# Mutations in a minibinder against an Asgard group HAD family hydrolase

The target is a HAD family hydrolase from the Asgard group.

Target sequence: MTELDILRKGFVAFIDGLWWGLRDNTGALSMYEGYSRGFKQMGQELAESIGGKGPEKAAVITGEILNAIGLEVEVNKRDIFIKSCPIWNRILQRGLEFAFHVEEICWMPLLEGIAEKTGSIPIAESSLRLIHIEGAKVDYKKTKAKKAFDKGDITKEEYDKQIVILDKGIESMVKYGHYRFE

Starting minibinder sequence: MRVRVLVVNDDNEITEFEGDYPENYFDIPGIPFDPDTRYLVYMDGDDIVIVTTRNPDYDFDDLGVDPDDVLFVR

This is the structural model for those sequences.
């Protein structure tokens, strides 16, 4: 295991442990504020150290930071696409989808810190968490259709048609977290 | 967005609280969740409704919520 792998796993473990430590010892609002301020400061300090101005440089800096801590990201001009995130994966493992708003208390604060130092404005277009929520709604609708079919309330033809519609909705969904600078 | 939180106790009794998501989310009784909290999230008009319980035997289907309005369940 490389030093980078140790730091990446350690960062995820720290963020995870900090959530429970803060929850046990402070209020929920203080947890959110603590994460937000920490990630914003991280963005400010790293953007200052790396240097550069403008929205394209802000996106490059963001991609470098996120990749370093273990996210799988793609940068295209002013846009950042998050394909996978080890912190989000840990949130899923813990069942914290509606408690740990990672896009609001981690990523947007980080981007705000970077934006301040690069003279740009961060914009959130989608997040892995919100994409997951949309997917969960589709999965629930498929379950409803299956129950109705099994009970004889709809025909196989009606069931198949509903599944086709739901699958087409999935095909048109945004696949990655998407942030950009202006 | 208006949020209503329905807390279901061990006797299946429901207590309702309200607030604003995400601005006042953590001030609503029953929030934040822990790993042992089961929950269902659905839309009721313009409201987000979050039903929470630590009762492992509570059946969320008893709420009669239209599955098309469900945002998340765990």
């Amino acid at each position: 295991m490389t030093e980078l792998d140790i730091l990446r796993k350690g960062f995820v473990a720290f963020i995870d442990g900090l959530w429970w430590g803060l929850r046990d010892n402070t209020g929920a609002l203080s947890m959110y504020e603590g994460y937000s301020r920490g990630f914003k400061q991280m963005g400010q300090e790293l953007a200052e150290s790396i240097g550069g101005k403008g929205p394209e440089k802000a996106a490059v800096i963001t991609g470098e930071i996120l990749n370093a801590i273990g996210l799988e990201v793609e940068v295209n001009k002013r846009d950042i696409f998050i394909k996978s995130c080890p912190i989000w994966n840990r949130i899923l493992q813990r069942g914290l989808e509606f408690a740990f708003h990672v896009e609001e208390i981690c990523w947007m604060p980080l981007l705000e810190g970077i934006a301040e130092k690069t003279g740009s404005i961060p914009i959130a277009e989608s997040s892995l968490r919100l994409i997951h929520i949309e997917g969960a709604k589709v999965d629930y609708k498929k379950t409803k259709a299956k129950k109705a079919f099994d009970k004889g309330d709809i025909t196989k033809e009606e069931y198949d048609k509903q599944i086709v519609i739901l699958d087409k909705g999935i095909e048109s969904m945004v696949k990655y977290g998407h942030y950009r600078f202006e | 967005m208006r949020v209503r939180v329905l807390v279901v106790n061990d006797d299946n009794e429901i207590t309702e609280f309200e607030g604003d998501y995400p601005e006042n989310y953590f001030d609503i009784p029953g929030i934040p969740f822990d790993p042992d909290t089961r929950y269902l999230v659905y839309m009721d008009g313009d409201d987000i409704v979050i039903v929470t319980t630590r009762n492992p035997d509570y059946d969320f289907d008893d709420l009669g919520v239209d599955p098309d309005d469900v945002l998340f369940v765990r």

All structures and binding effects described here are model predictions, not experimental findings.

## 1. P35N

There is reason to expect that P35N, in a binder loop, makes binding to the target weaker. Neither this candidate nor the starting design can be placed reliably on the target, so no contact explains the loss. The starting design remains the running best.

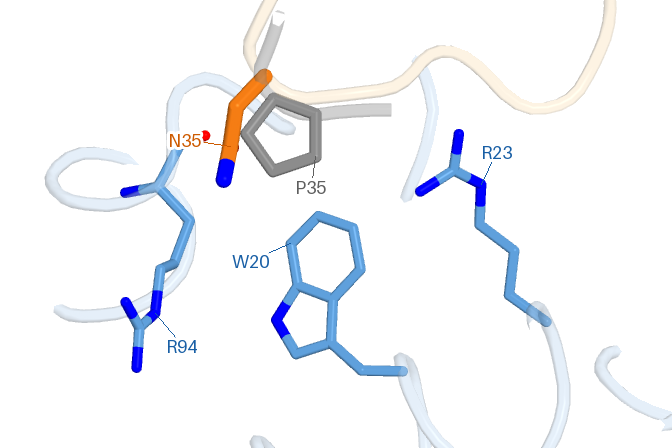
P35N is shown with target W20, R23 and R94, with the old side chain in gray, the new one in orange and target residues in blue. Throughout, dashed lines are the polar contacts of just the one model drawn; a bond that most other predictions lack is treated as absent in the text.

## 2. Y25E/P32E/V70E

Predicted affinity for the Y25E/P32E/V70E variant goes down. All three mutations add negative charge to binder loops, but the binding geometry is still uncertain and their effects cannot be separated. None is kept.

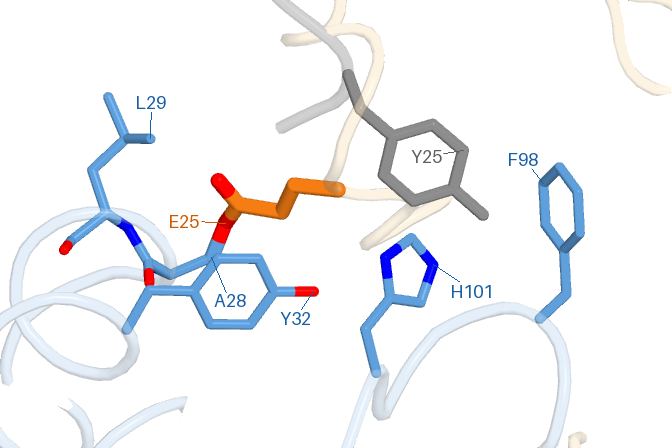
Y25E is shown with target A28, L29, Y32, F98 and H101.

## 3. F33L

Consider F33L, which is predicted to leave binding about where it was. A smaller aliphatic side chain replaces an aromatic ring in a binder loop, and the binder still finds no well-defined position. The starting design stands.

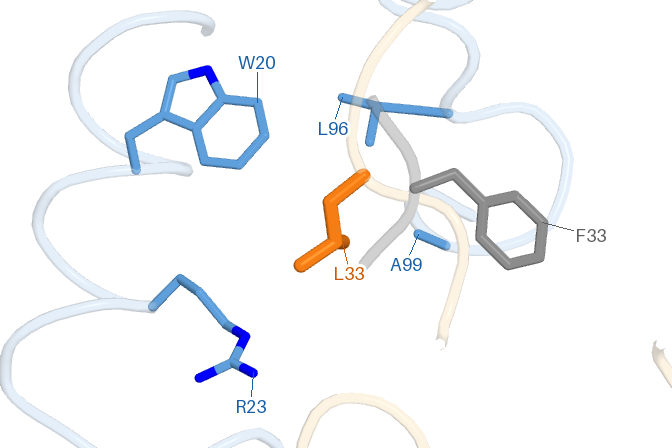
F33L is shown with target W20, R23, L96 and A99, with the old binder overlaid on the new pose.

## 4. D68N

Modelled binding to the target under D68N is impaired. The mutation removes a negative charge from a binder loop while roughly keeping the side chain's shape. With no trustworthy complex, the cause stays open, and D68 is retained.

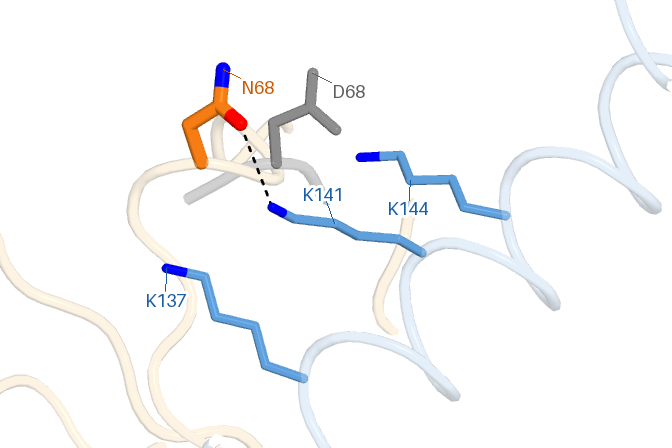
D68N is shown with target K137, K141 and K144.

## 5. Y21E/Y25F/D68A

For Y21E/Y25F/D68A, the computed result is a loss of binding relative to the running best. These loop mutations again leave the binder's placement unresolved. Removing the D68 charge may contribute, as candidate 4 suggests, but two tyrosines change at the same time. The candidate is dropped.

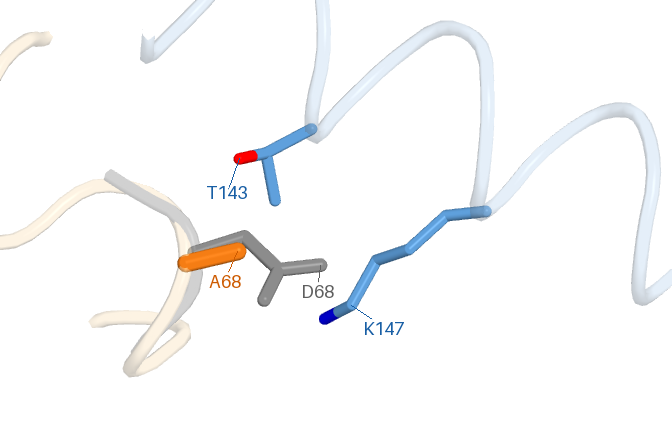
D68A is shown with target T143 and K147, with the old binder overlaid on the new pose.

## 6. E23Y

There is reason to expect that E23Y makes binding stronger. The binder now takes a defined position, with its new loop tyrosine resting against target L29 and Y32. An aromatic ring plausibly suits this nonpolar patch better than a carboxylate, which is costly to remove from water. E23Y becomes the running best.

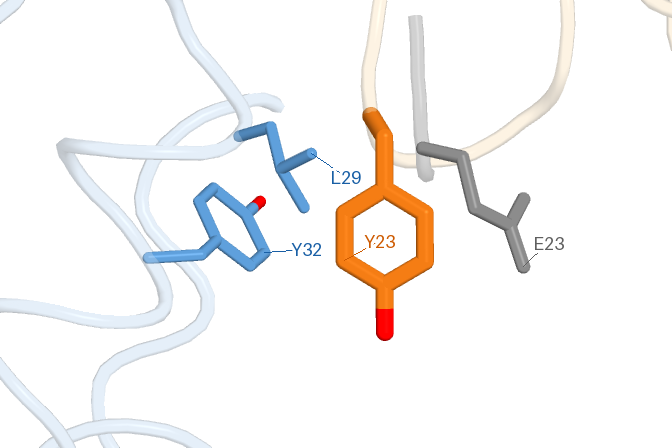
E23Y is shown with target L29 and Y32, with the old binder overlaid on the new pose.

## 7. P35E

Predicted affinity for the P35E variant stays about the same. The loop proline lies against target R94, whereas the glutamate only grazes target Q93, R94 and G95. Gains and losses elsewhere may cancel: binder F72 reaches target H132, for example, while binder Y23 leaves target L29. The running best is unchanged.

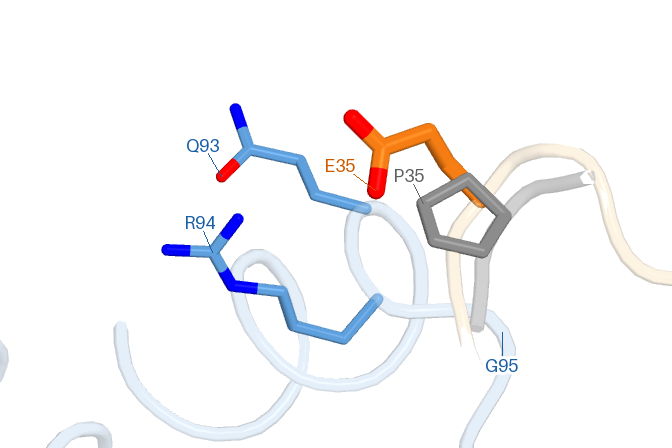
P35E is shown with target Q93, R94 and G95.

## 8. Y25E/Y39F/V73T

Consider Y25E/Y39F/V73T, which tends to leave computed binding alone. Binder loop position 25 gives up a marginal contact with target F98 and A99. In strand 3, Y39F loses a hydrogen bond to the target G95 backbone and packing with target F98, although binder R74 now bonds to that backbone and may compensate. In strand 5, threonine meets target Y140 as the similarly sized valine does. None of these is carried forward.

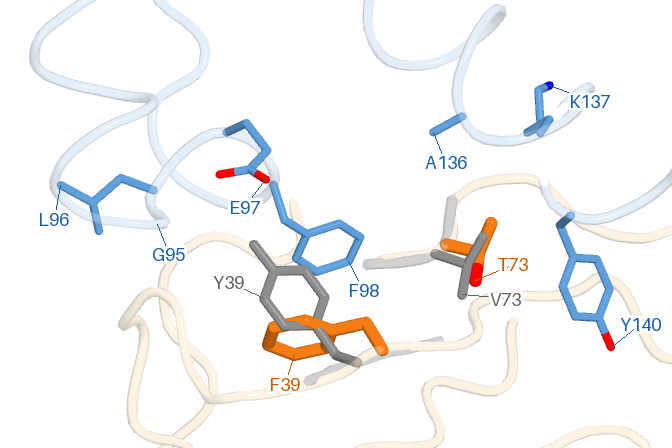
V73T and Y39F are shown with target G95, F98, Y140 and nearby residues.

## 9. V73W

Predicted binding under V73W is improved. The strand 5 valine contacts only target Y140, while tryptophan extends along the target helix over A136, D139, Y140 and T143 and hydrogen bonds to D139. The indole offers both a broad nonpolar face and an NH donor, which appear to outweigh a lost hydrogen bond between binder D61 and target Y140. V73W joins E23Y in the running best.

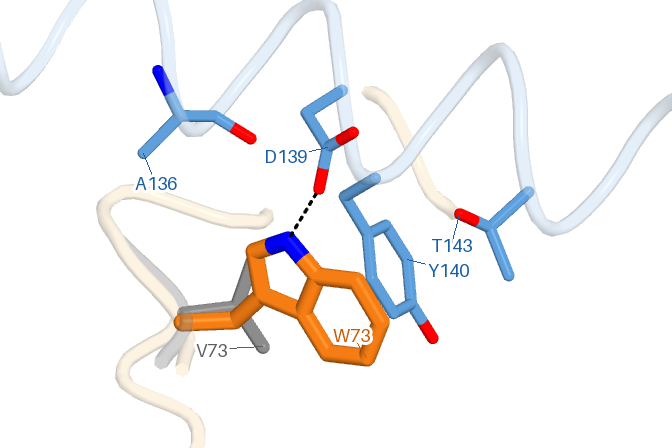
V73W is shown with target A136, D139, Y140 and T143.

## 10. I31L

For I31L, modelled binding is at parity with the running best. This binder loop residue hydrogen bonds to target R23 through its backbone both before and after, which probably explains why exchanging side chain isomers matters little. I31 stays.

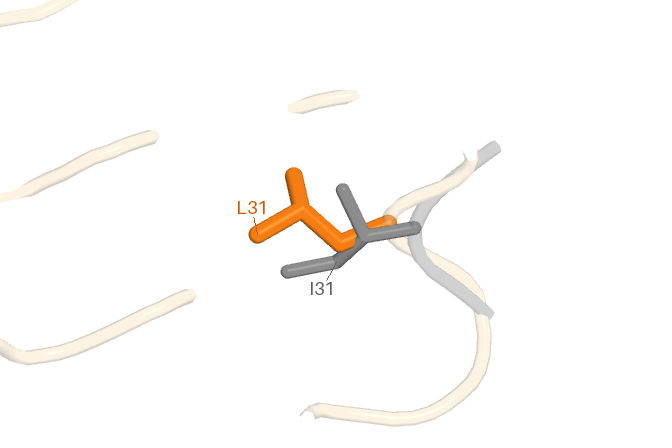
I31L is shown, with no target residue close enough to be drawn.

## 11. Y25K/D34S/D59S

There is reason to expect that Y25K/D34S/D59S makes binding much weaker. Among these binder loop mutations, Y25K removes a hydrogen bond to the target F98 backbone and D59S removes a salt bridge with target K147; neither replacement holds a lasting contact. The binder also sits differently, with position 34 brushing target W20, R23 and D24 instead of R94 and G95. Either lost polar interaction could matter, but neither is tested alone. The candidate is discarded.

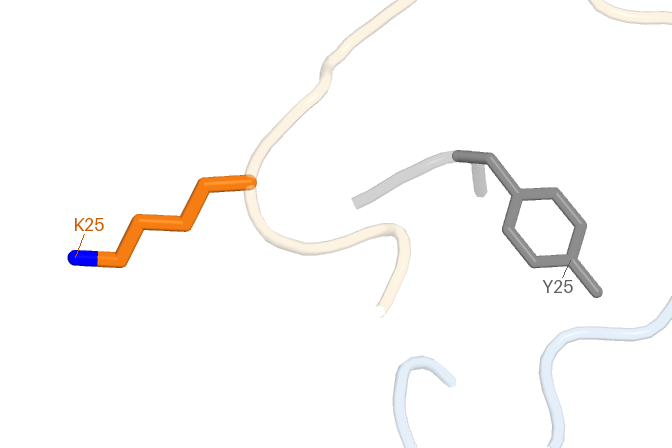
Y25K is shown with the old binder overlaid on the new pose and no target residue near enough to draw.

## 12. F26L

Predicted affinity for the F26L variant goes up. The loop leucine keeps the phenylalanine's packing with target W19, A28, Y32 and A99, loses target M31, and adds a hydrogen bond from its own backbone to target R23. Binder D27 also comes against target A28, and binder I50 against target F98. The smaller hydrophobic side chain may let the loop settle closer. F26L is carried forward.

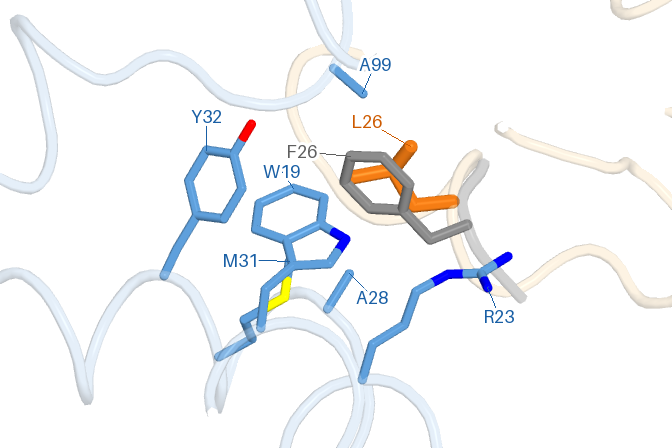
F26L is shown with target W19, R23, A28, M31, Y32 and A99.

## 13. W73K

Consider W73K, which is expected to worsen binding sharply. The tryptophan's packing along the target helix disappears, as do its hydrogen bonds to target D139 and the A136 backbone. Lysine makes no stable contact, and the binder shifts to another pose. Although lysine could in principle pair with target D139, charge seems a poor substitute for the packing that valine and threonine supply modestly and tryptophan extensively. W73 is retained.

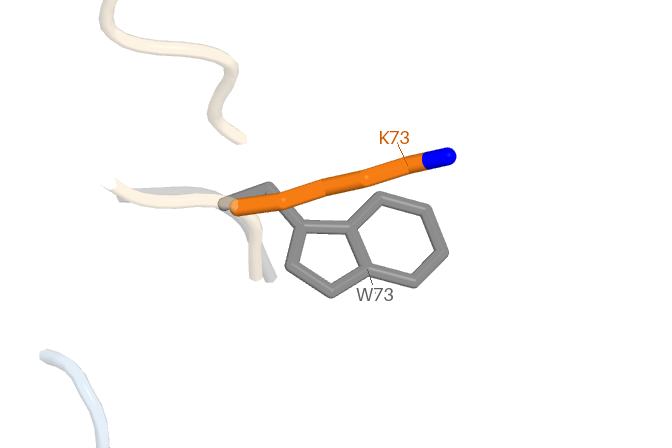
W73K is shown with the old binder overlaid on the new pose and no target residue within drawing range.

## 14. F33L/P35E/Y39Q

Computed binding under F33L/P35E/Y39Q is improved. Binder E35 keeps the proline's packing with target R94 and adds both a salt bridge and a backbone-to-backbone hydrogen bond with it. Binder Q39 hydrogen bonds to the backbone of target G95, a residue the tyrosine only skims in the running best. Binder L33 trades packing with target L96 and A99 for light contact with target W20, R23 and L96.

Elsewhere, binder Y23 leaves target L29 for H101 and I105, bonding to the H101 backbone, while binder P22 and L26 lose target Y32. The new polar contacts are a plausible source of the gain, but no single mutation can be credited: F33L and P35E are each neutral in earlier backgrounds, and Y39Q is never tried alone. All three enter the running best.

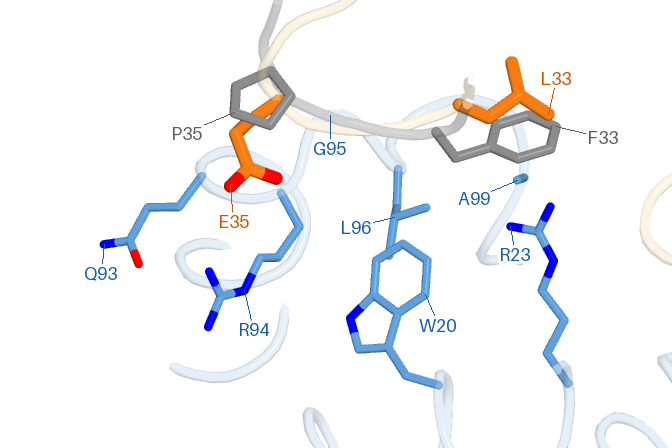
F33L and P35E are shown with target W20, R23, Q93, R94, G95, L96 and A99.

## 15. D27V

For D27V, the predicted result is a large loss of binding relative to the running best. The loop aspartate fits against target G27 and A28 and hydrogen bonds to the A28 backbone. Valine's side chain cannot accept that bond, and it only brushes target R23 and A28. Binder Y23 also loses target H101 and I105, suggesting that D27 positions the surrounding loop. A new contact between binder R74 and target E97 does not make up the difference, and D27 stays.

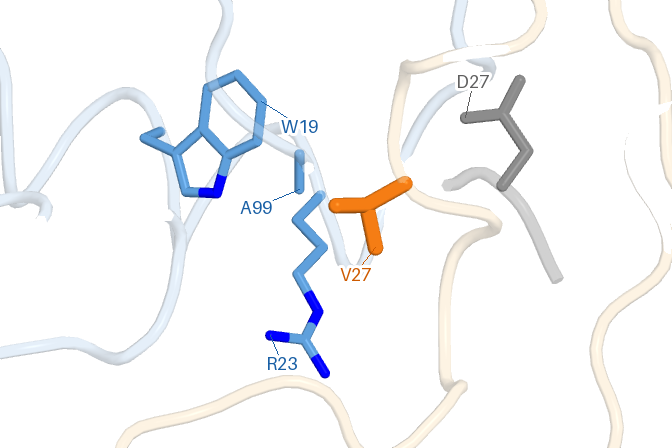
D27V is shown with target W19, R23 and A99, with the old binder overlaid on the new pose.

## 16. L71V

There is reason to expect that L71V makes binding neither stronger nor weaker. The strand 5 leucine makes only glancing contact with target I133 and K137, and valine is similarly peripheral to these and target F98. Binder Y23 loses its hydrogen bond to target H101 and its contact with target I105 at no evident cost, so those losses alone probably do not explain candidate 15. L71 is kept.

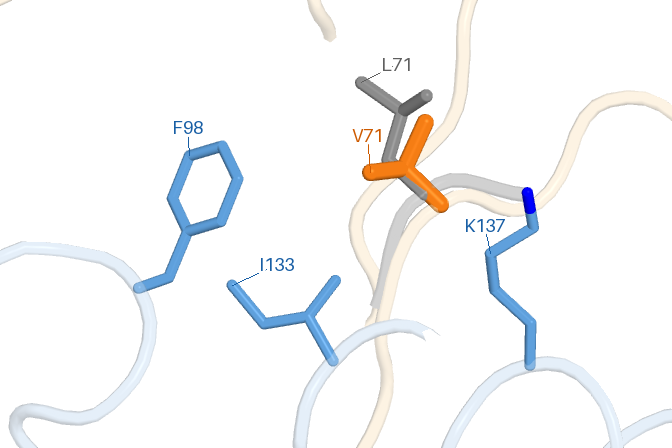
L71V is shown with target F98, I133 and K137.

## 17. Q39S/L40Y/L71Y

Predicted affinity for the Q39S/L40Y/L71Y variant falls steeply, and the binder can no longer be placed with confidence. In the running best, strand 3 residues Q39 and L40 engage the target G95 backbone and target Y140 respectively, while L71 sits at the margin. Serine may be too short and the tyrosines too bulky, but there are no reliable new contacts to decide the matter. The candidate is rejected.

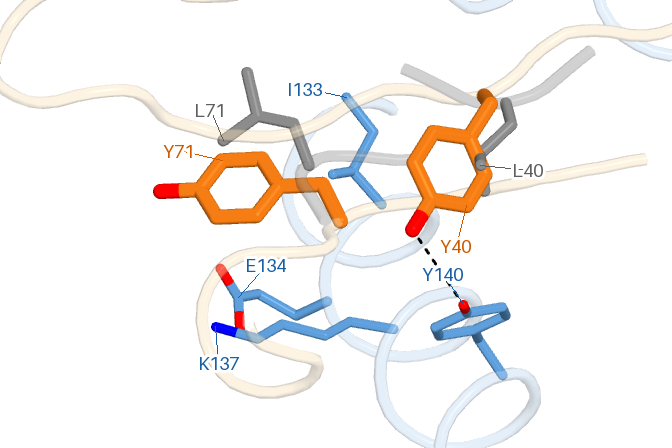
L71Y and L40Y are shown with target I133, E134, K137 and Y140.

## Final design and target preferences

The overall best is candidate 14, which carries E23Y/F26L/F33L/P35E/Y39Q/V73W. It is predicted to bind far better than the starting design, and its interface is modelled with confidence.

Final sequence: MRVRVLVVNDDNEITEFEGDYPYNYLDIPGIPLDEDTRQLVYMDGDDIVIVTTRNPDYDFDDLGVDPDDVLFWR

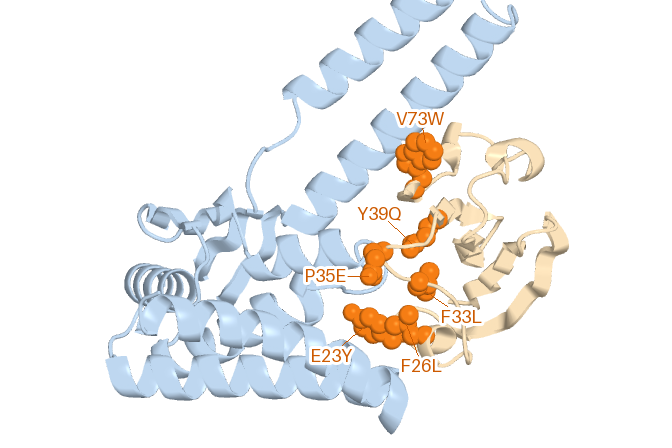
The final complex is shown with the target in pale blue, the binder in pale orange and the side chains that differ from the start as orange spheres.

The predictions favor aromatic anchors at two binder positions: tryptophan at 73, along the target helix from A136 to T143, and tyrosine at 23, against target A28, Y32, H101 and I105. At position 26 they prefer leucine to phenylalanine beside target W19, R23 and A28. Hydrophobic binder residues complete the packing, with V41, I50 and F72 on target F98 and L40, P67 and V70 on target Y140, though none is tested individually.

The favored polar side chains are aspartate at 27, for the target A28 backbone, and, as a set with L33, glutamate at 35 and glutamine at 39, for target R94 and G95. Acidic binder residues D59, D61 and D68 complement target K141, K144 and K147, while binder R74 pairs with target E97.

Conservative aliphatic exchanges at binder positions 31 and 71 appear tolerated. The predictions argue most directly against lysine at 73 and valine at 27, and they also strongly disfavor Y25K/D34S/D59S and Q39S/L40Y/L71Y as combinations.